Target, the Clp protease adapter protein ClpS from Vibrio parahaemolyticus: MSKNFEWVTPDSDLLERESTKVQPPKLYNVVLNNDDYTPMDFVIEVLERFFSHDIDKATQIMLKVHYEGKAVCGTYSAEIAETKVAQVTMYARENEHPLLCTMEQA

Starting binder, a 124-residue nanobody: QVQLQESGGGLVQAGGSLRLSCTTSGFTSSFYISSWFRQAPGEEREFVGAIARGLDEIDYADSVKGRFTISRDNAKNTFYLQMNSLKTEDTAVYYCAKRILTIGPRRRDEYDYWGQGTQVTVSS

Computed backbone of the complex, before any changes:
Amino acid sequence: MSKNFEWVTPDSDLLERESTKVQPPKLYNVVLNNDDYTPMDFVIEVLERFFSHDIDKATQIMLKVHYEGKAVCGTYSAEIAETKVAQVTMYARENEHPLLCTMEQA
Amino acid sequence: QVQLQESGGGLVQAGGSLRLSCTTSGFTSSFYISSWFRQAPGEEREFVGAIARGLDEIDYADSVKGRFTISRDNAKNTFYLQMNSLKTEDTAVYYCAKRILTIGPRRRDEYDYWGQGTQVTVSS
């Protein structure tokens, strides 16, 4: 059995419109957005430090931010996603970078 | 603290070749652009070509495509401009420059560090 998630999709009911069923927790994507000033090396550091990616994965995500304008860094519960956004934003501002970290429902 | 030094300039006959070198000290980054610019008397500095570390991209001005080649030797902290089929219009002071790559779009004229320049004179 190769089940990767405890739930299938956040945008559907559990195949029934039964209000008494427990729905899985909504998940949120934490997203980095490009800008003209944040160094590529800094974004890799952020991805390693706050999202626990290895160097190869962090580089892939950073290049996606560069070429595609944004990239998902990880998917979490609402509370954890909010914490990640706050941590990354604070760290970027401490290092004088305008890096924009956002969250959106997965 | 970051220093760039050009070498290899000089006088050459039209149709000839020269190789310029730019040696860098005090620079650390895994994602950066190394570039060549040139400036003729009474003209604005113009882009010649660039090589990006970390993106495997090379770009040239149209006026030098097929004649000039940029390469690098990371062990020597040096990058090069090989200039072939030189024309009198290539006469200029050549500058090397470097910048850190950002996650935004690249700009050809926005660089953090510059060398002092080396004169290239192409005689007819």

The site on ClpS combined a loop, running from Asn34 through the acidic Asp35 and Asp36 to Pro39, with a helical surface. There the target offered nonpolar Met40, Val43, Ile44, Met62 and Val65, along with Asp41, His66 and Tyr67. The nanobody met this site with its binding loops, CDR1, CDR2 and CDR3. Residues are numbered sequentially along each chain, not by an antibody scheme.

All structures and binding effects described here were computed, and confirming them would take experiments. Each design was made from the current lead, initially the starting nanobody.

## Design 1: Ser30→Arg + Glu57→Ile + Arg99→Gln + Pro105→Gly

In the starting binder, the Ser30 backbone hydrogen-bonded to target Asp41, and Glu57 to target Tyr67. Pro105 grazed target Asp36, while Arg99 had no lasting contact. The design probably came out behind in the prediction. Arg30 kept the backbone bond, but nonpolar Ile57 lost the bond to Tyr67, and binder Ile103 left target Val65. Either loss may have mattered.

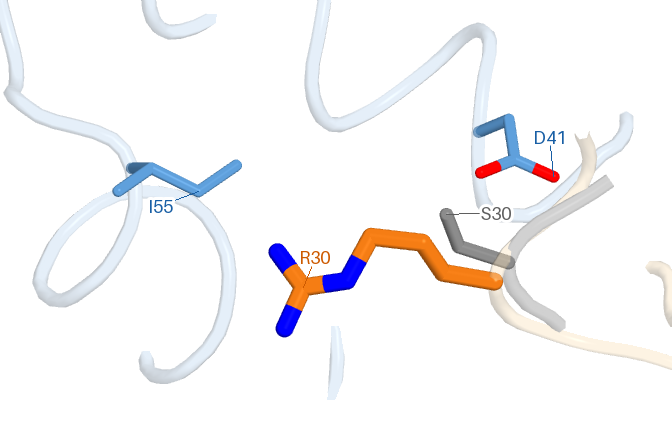
Binder Ser30→Arg beside target Asp41 and Ile55, with the old side chain gray, the new one orange and target residues blue. Here and below, any dashes link polar atoms that lie close in one sampled model; the text follows the consensus of the predictions, so the two can differ.

## Design 2: Ser29→Tyr

Ser29, in CDR1, had hydrogen-bonded to target Asp41. With tyrosine there, the design came out ahead in the prediction and became the current lead. The ring lay against Asp41, which also gained a hydrogen bond from the backbone of binder Phe31, and binder Arg108 met target Tyr37. A broad ring plausibly seated CDR1 better than a small hydroxyl had.

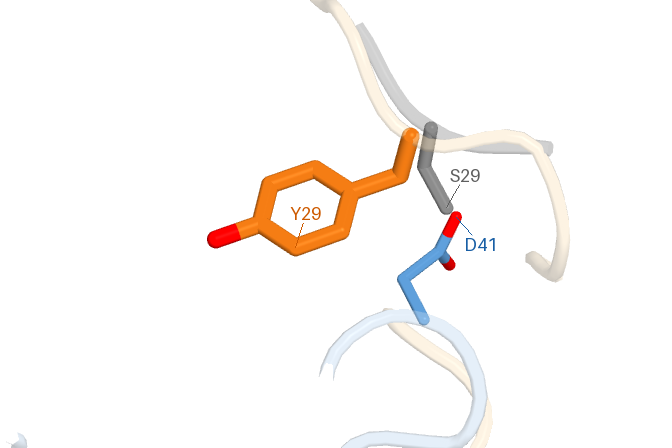
Binder Ser29→Tyr beside target Asp41.

## Design 3: Pro105→Arg

Pro105, in CDR3, only brushed target Asn34 and Asp36. Its replacement came out about level in the prediction and was not kept. Arg105 made a backbone hydrogen bond to Asp36 but no salt bridge, and binder Arg108 lost target Tyr37. The gain and loss may have cancelled.

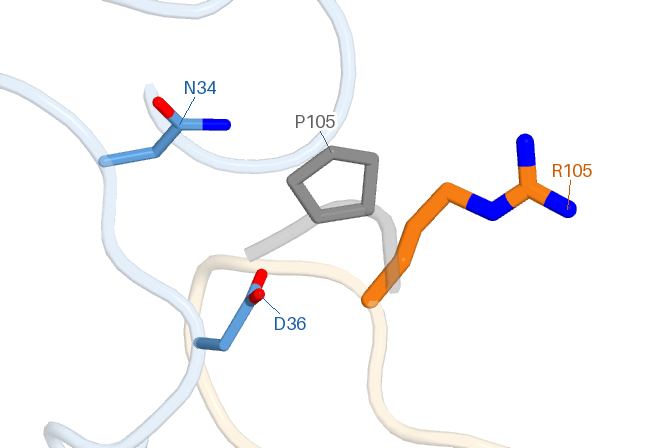
Binder Pro105→Arg near target Asn34 and Asp36.

## Design 4: Phe31→Ile + Arg108→Phe

Phe31 of CDR1 rested on target Met40, Ile44 and Met62, and Arg108 of CDR3 on target Tyr37. The prediction put this pair behind the current lead. Ile31 touched target Met40 and Asp41 but no longer reached Ile44 or Met62, and Phe108 found no stable partner. Poorer coverage of the nonpolar patch was a likely cause, though neither mutation was tried alone.

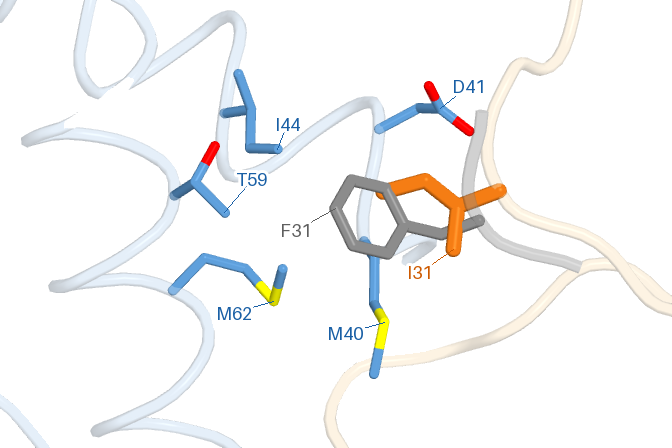
Binder Phe31→Ile among target Met40, Asp41, Ile44, Thr59 and Met62.

## Design 5: Tyr29→Leu + Ser30→Thr + Thr102→Ile + Gly104→Arg

Tyr29 and Ser30 both engaged target Asp41. In CDR3, Thr102 lay along target Asp36, Tyr37 and Thr38 and hydrogen-bonded to the Asp36 backbone, while Gly104 paired backbones with target Asp35. This design came out far behind in the prediction.

Arg104 formed a salt bridge with Asp36, but Ile102 lacked the hydroxyl for threonine's hydrogen bond, and binder Ile103 lost its packing against target Thr38 and Met40. Disturbing CDR3 may have cost more than the charge pair returned, and removing the Tyr29 ring could have added to that.

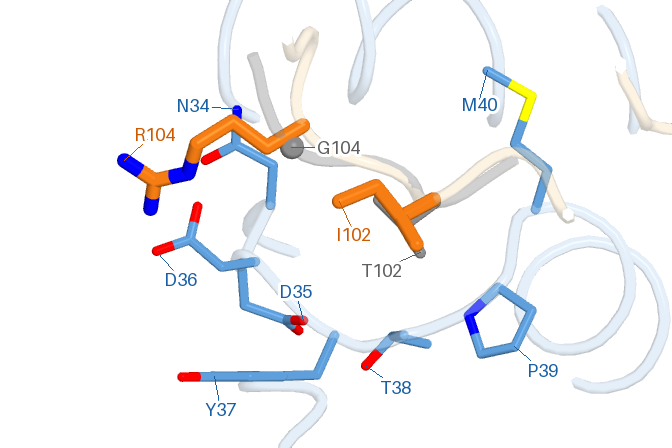
Binder Thr102→Ile + Gly104→Arg along target residues Asn34 to Met40.

## Design 6: Thr102→Phe + Pro105→Ser

Thr102 was bonded to the backbone of target Asp36, and Pro105 skimmed the same loop. In the prediction, the pair probably fell behind. Phe102 spread over the target loop as far as Pro39 but could not supply the hydrogen bond, and binder Ile103 lost target Met62. As in Design 5, this suggested that a small polar side chain suited position 102, without isolating its effect.

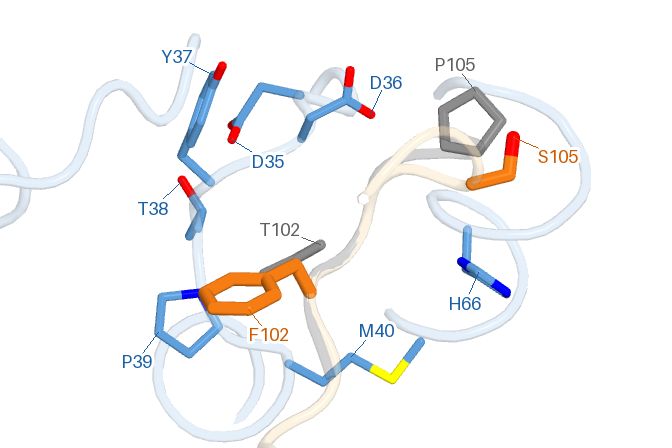
Binder Thr102→Phe + Pro105→Ser with target residues Asp35 to Met40 and His66.

## Design 7: Ala52→Ser + Pro105→Arg

Ala52, in CDR2, had no persistent contact with ClpS, and Pro105 lightly touched target Asn34 and Asp36. Together the mutations came out slightly ahead in the prediction, and both passed into the current lead. Arg105 again made a backbone bond to Asp36, while Ser52 stayed off the target. Since Arg105 alone had been neutral, serine may have helped indirectly, but the contacts did not show how.

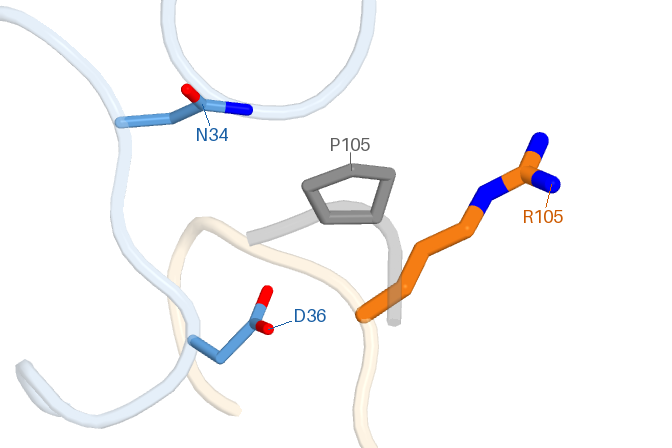
Binder Pro105→Arg with target Asn34 and Asp36.

## Design 8: Ile103→Leu + Arg105→Gly

Ile103 of CDR3 sat in a pocket formed by target Asn34, Asp35, Thr38, Met40, Val43, Met62 and Val65, and Arg105 bonded to target Asp36. The result was probably behind the current lead in the prediction. Leu103 kept the backbone bonds to target Thr38 and His66 but stopped packing against Asp35, Thr38 and Met40, and Gly105 lost the Asp36 bond. Leucine branches farther from the backbone than isoleucine and may have fitted less closely, although the flexible glycine could also have contributed.

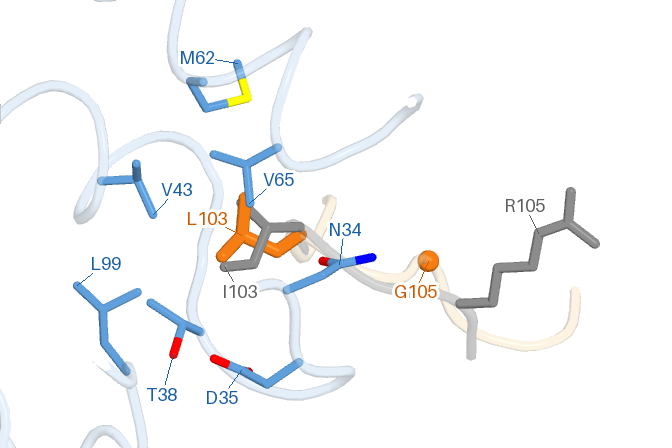
Binder Ile103→Leu + Arg105→Gly with target residues including Asn34, Thr38, Val43, Met62 and Val65.

## Design 9: Ile33→Glu

Binder Ile33, in CDR1, made no sustained contact with the target. The design finished about even in the prediction, so the current lead stood. Glu33 did not engage ClpS either, which probably explained why so large a chemical change mattered so little.

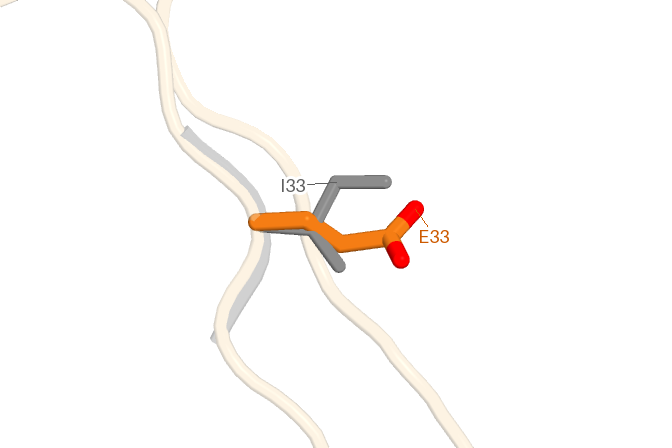
Binder Ile33→Glu, with no target residue near enough to draw.

## Design 10: Tyr29→Ser + Ser30→Arg + Phe31→Tyr + Arg105→Pro

Tyr29, Ser30 and Phe31 gathered around target Asp41, with Phe31 also covering the nonpolar patch, while Arg105 bonded to target Asp36. The prediction placed this combination far behind. That happened despite new salt bridges from binder Arg30 to Asp41 and binder Arg106 to Asp36. Tyr31 still covered the patch, though its hydroxyl may have been poorly suited there. Undoing the favorable mutation of Design 2 likely accounted for part of the drop.

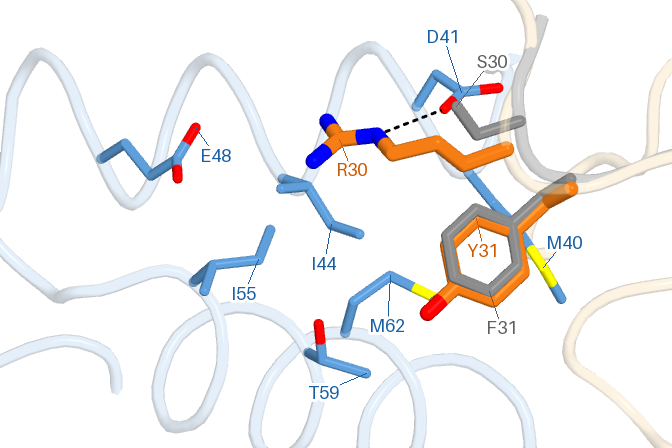
Binder Phe31→Tyr + Ser30→Arg near target residues including Met40, Asp41, Ile44 and Met62.

## Design 11: Tyr29→Ser + Ser30→Arg + Phe31→Tyr + Ile58→Thr

The same CDR1 residues around target Asp41 were changed, now with Ile58 of CDR2, which had no regular target contact. This design also came out far behind in the prediction. Ser29 hydrogen-bonded to Asp41, but the backbone bonds from binder positions 30 and 31 disappeared. Because Arg105 was retained this time, the shared CDR1 mutations were the likeliest cause of both results.

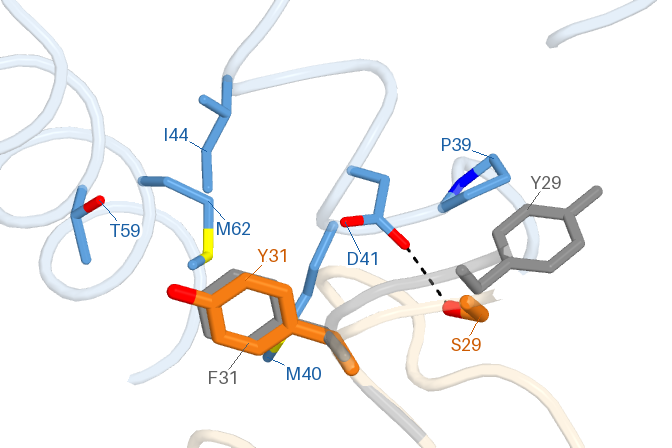
Binder Phe31→Tyr + Tyr29→Ser near target residues including Pro39, Met40, Asp41 and Ile44.

## Design 12: Gly54→Arg

Gly54, in CDR2, had no stable partner on ClpS. Arginine there left the design behind in the prediction. Arg54 found no partner either, yet CDR3 contacts shifted: binder Arg105 exchanged target Asp36 for His66 and Tyr67, and the backbone of binder Gly104 bonded to His66. Glycine allows unusual backbone angles, so its loss may have acted indirectly, but the cause remained unclear.

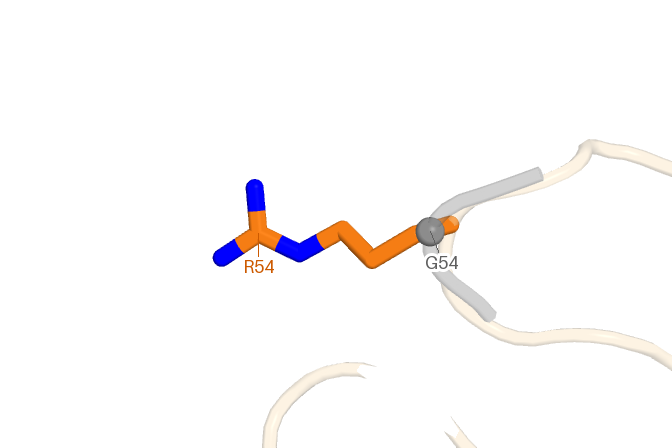
Binder Gly54→Arg, with no target residue within drawing range.

## Design 13: Arg53→Tyr

Neighboring Arg53 likewise made no lasting target contact. The mutation came out roughly level in the prediction and was not adopted. Tyr53 stayed clear of ClpS, and binder Phe31 lost its packing against target Asp41, apparently at little cost.

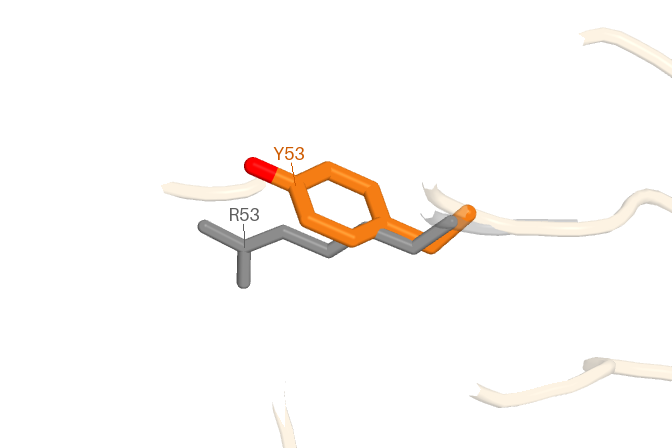
Binder Arg53→Tyr, with no target residue close enough to show.

## Design 14: Arg53→Tyr + Gly54→Arg + Arg99→Lys + Asp109→Asn

None of these binder residues, in CDR2 and CDR3, had touched the target consistently. The combination came out slightly ahead in the prediction and became the current lead. The only new contact was a faint one between Arg54 and target Thr59, which hardly explained the gain. Arg54 had been unfavorable alone, so its surroundings evidently mattered. Perhaps removing Arg53 avoided adjacent positive charges, although the CDR3 mutations could equally have helped.

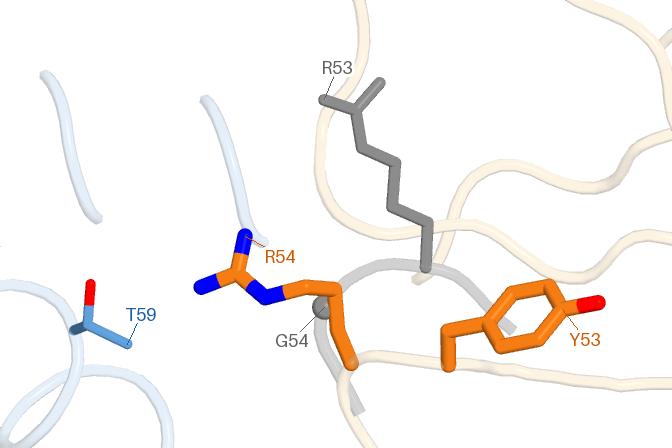
Binder Gly54→Arg + Arg53→Tyr near target Thr59.

## Design 15: Ile100→Met + Leu101→Arg

In CDR3, Ile100 leaned on target Pro39, while Leu101 lay against target Met40 and paired with its backbone. This pair landed far behind in the prediction. Met100 only grazed Pro39, whereas Arg101 kept the Met40 contacts and added a hydrogen bond to target His66. Shielding a charge from water beside a methionine is costly, and that, with looser packing at Pro39, may have outweighed the new bond.

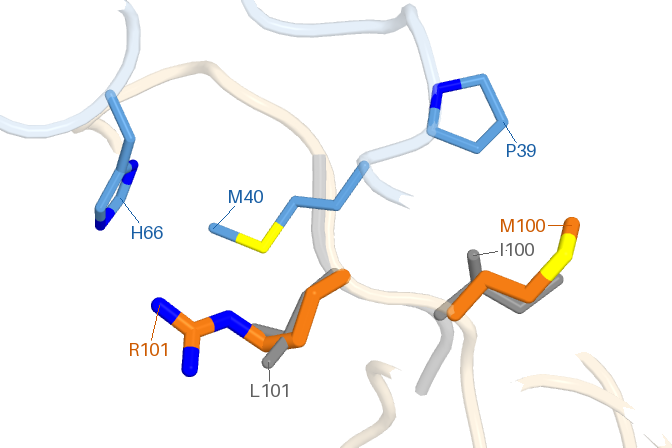
Binder Leu101→Arg + Ile100→Met with target Pro39, Met40 and His66.

## Design 16: Ile103→Tyr

Ile103 occupied the pocket between the target's loop and helices. With tyrosine in its place, the design came out behind in the prediction. Tyr103 kept the pocket contacts, reached target Asn33 and Leu99, and hydrogen-bonded to the Asn33 backbone, but binder Ile100 lost target Pro39. The bulkier side chain may have crowded the pocket and shifted CDR3, so touching more of the target did not mean better predicted binding.

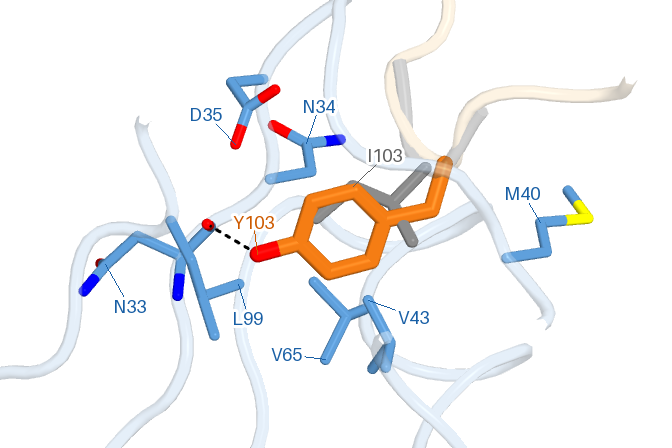
Binder Ile103→Tyr among target residues including Asn33, Met40, Val43, Val65 and Leu99.

## Design 17: Glu57→Gly

In the current lead, Glu57 of CDR2 made only glancing contact with target Tyr67. Removing its side chain put the design slightly behind in the prediction. That contact vanished, although binder Arg106 gained a salt bridge to target Asp36. Losing a weak polar contact at the rim would fit the small effect, and would agree with Design 1.

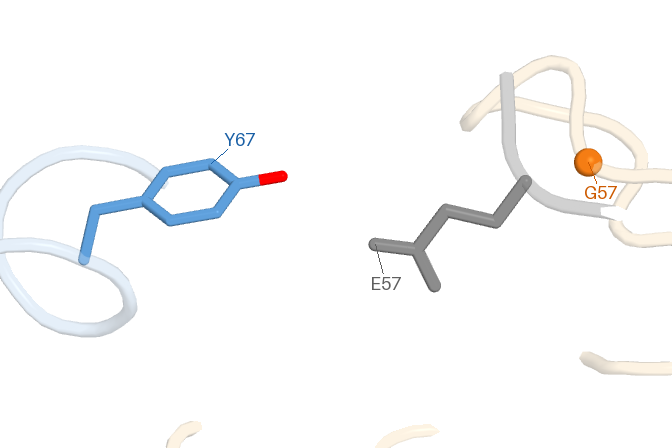
Binder Glu57→Gly beside target Tyr67.

## Design 18: Ser30→His + Leu55→Tyr

Ser30 bonded through its backbone to target Asp41, and Leu55 of CDR2 rested on target Met40. The prediction had this design behind the current lead. His30 added a side-chain hydrogen bond to Asp41, but Tyr55 made no dependable contact, and binder Ile100 slipped off target Pro39. The lost nonpolar packing probably mattered more than the added bond.

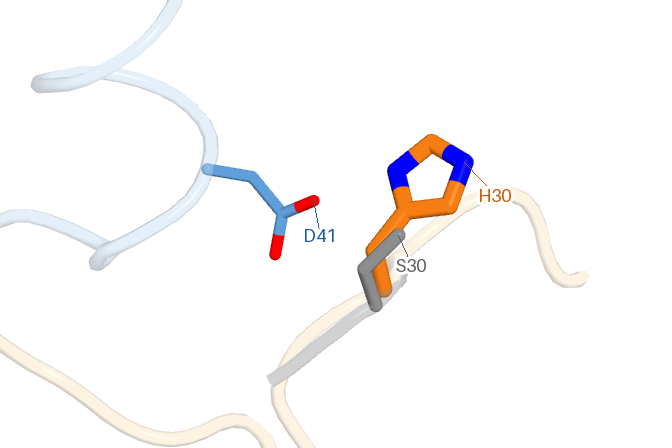
Binder Ser30→His beside target Asp41.

## The final design and what ClpS asks of a binder

Design 14 was the best overall and came out far ahead of the starting nanobody in the prediction. It carried Ser29→Tyr + Ala52→Ser + Arg53→Tyr + Gly54→Arg + Arg99→Lys + Pro105→Arg + Asp109→Asn, and its interface was modelled with confidence.

Final sequence: QVQLQESGGGLVQAGGSLRLSCTTSGFTYSFYISSWFRQAPGEEREFVGAISYRLDEIDYADSVKGRFTISRDNAKNTFYLQMNSLKTEDTAVYYCAKKILTIGRRRRNEYDYWGQGTQVTVSS

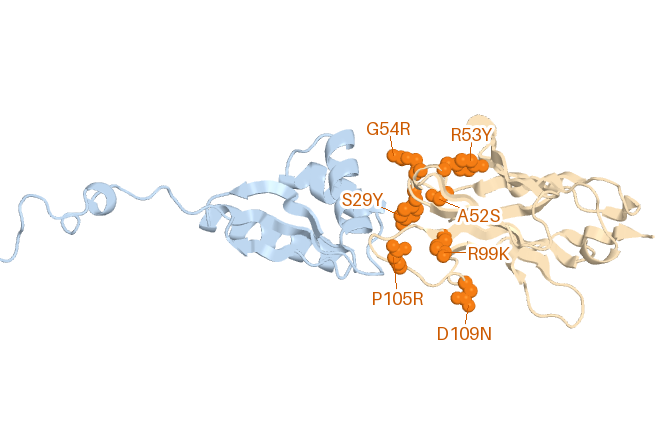
The final complex, with ClpS pale blue, the nanobody pale orange and side chains that differ from the start as orange spheres.

The predictions favored keeping binder residues 100 to 104 as the core of the interface. That meant nonpolar Ile100 and Leu101 against target Pro39 and Met40, a threonine hydroxyl at 102 for the backbone of target Asp36, and isoleucine at 103 in the pocket. Backbone hydrogen bonds from binder Leu101, Ile103 and Gly104 tied this stretch to target Met40, Thr38, His66 and Asp35.

Around that core, they favored binder Tyr29 against target Asp41, the only mutation that helped when tried alone. They also favored keeping binder Phe31 over target Met40, Ile44 and Met62, and binder Leu55 on Met40, although that evidence came from combined mutations. Gains from positions with little target contact were slight and depended on context.

The predictions argued against enlarging position 103 to tyrosine and, less directly, against a charge at 101, a nonpolar side chain at 102, or replacing Phe31. Although the site carried several aspartates, new salt bridges did not rescue designs that gave up close packing.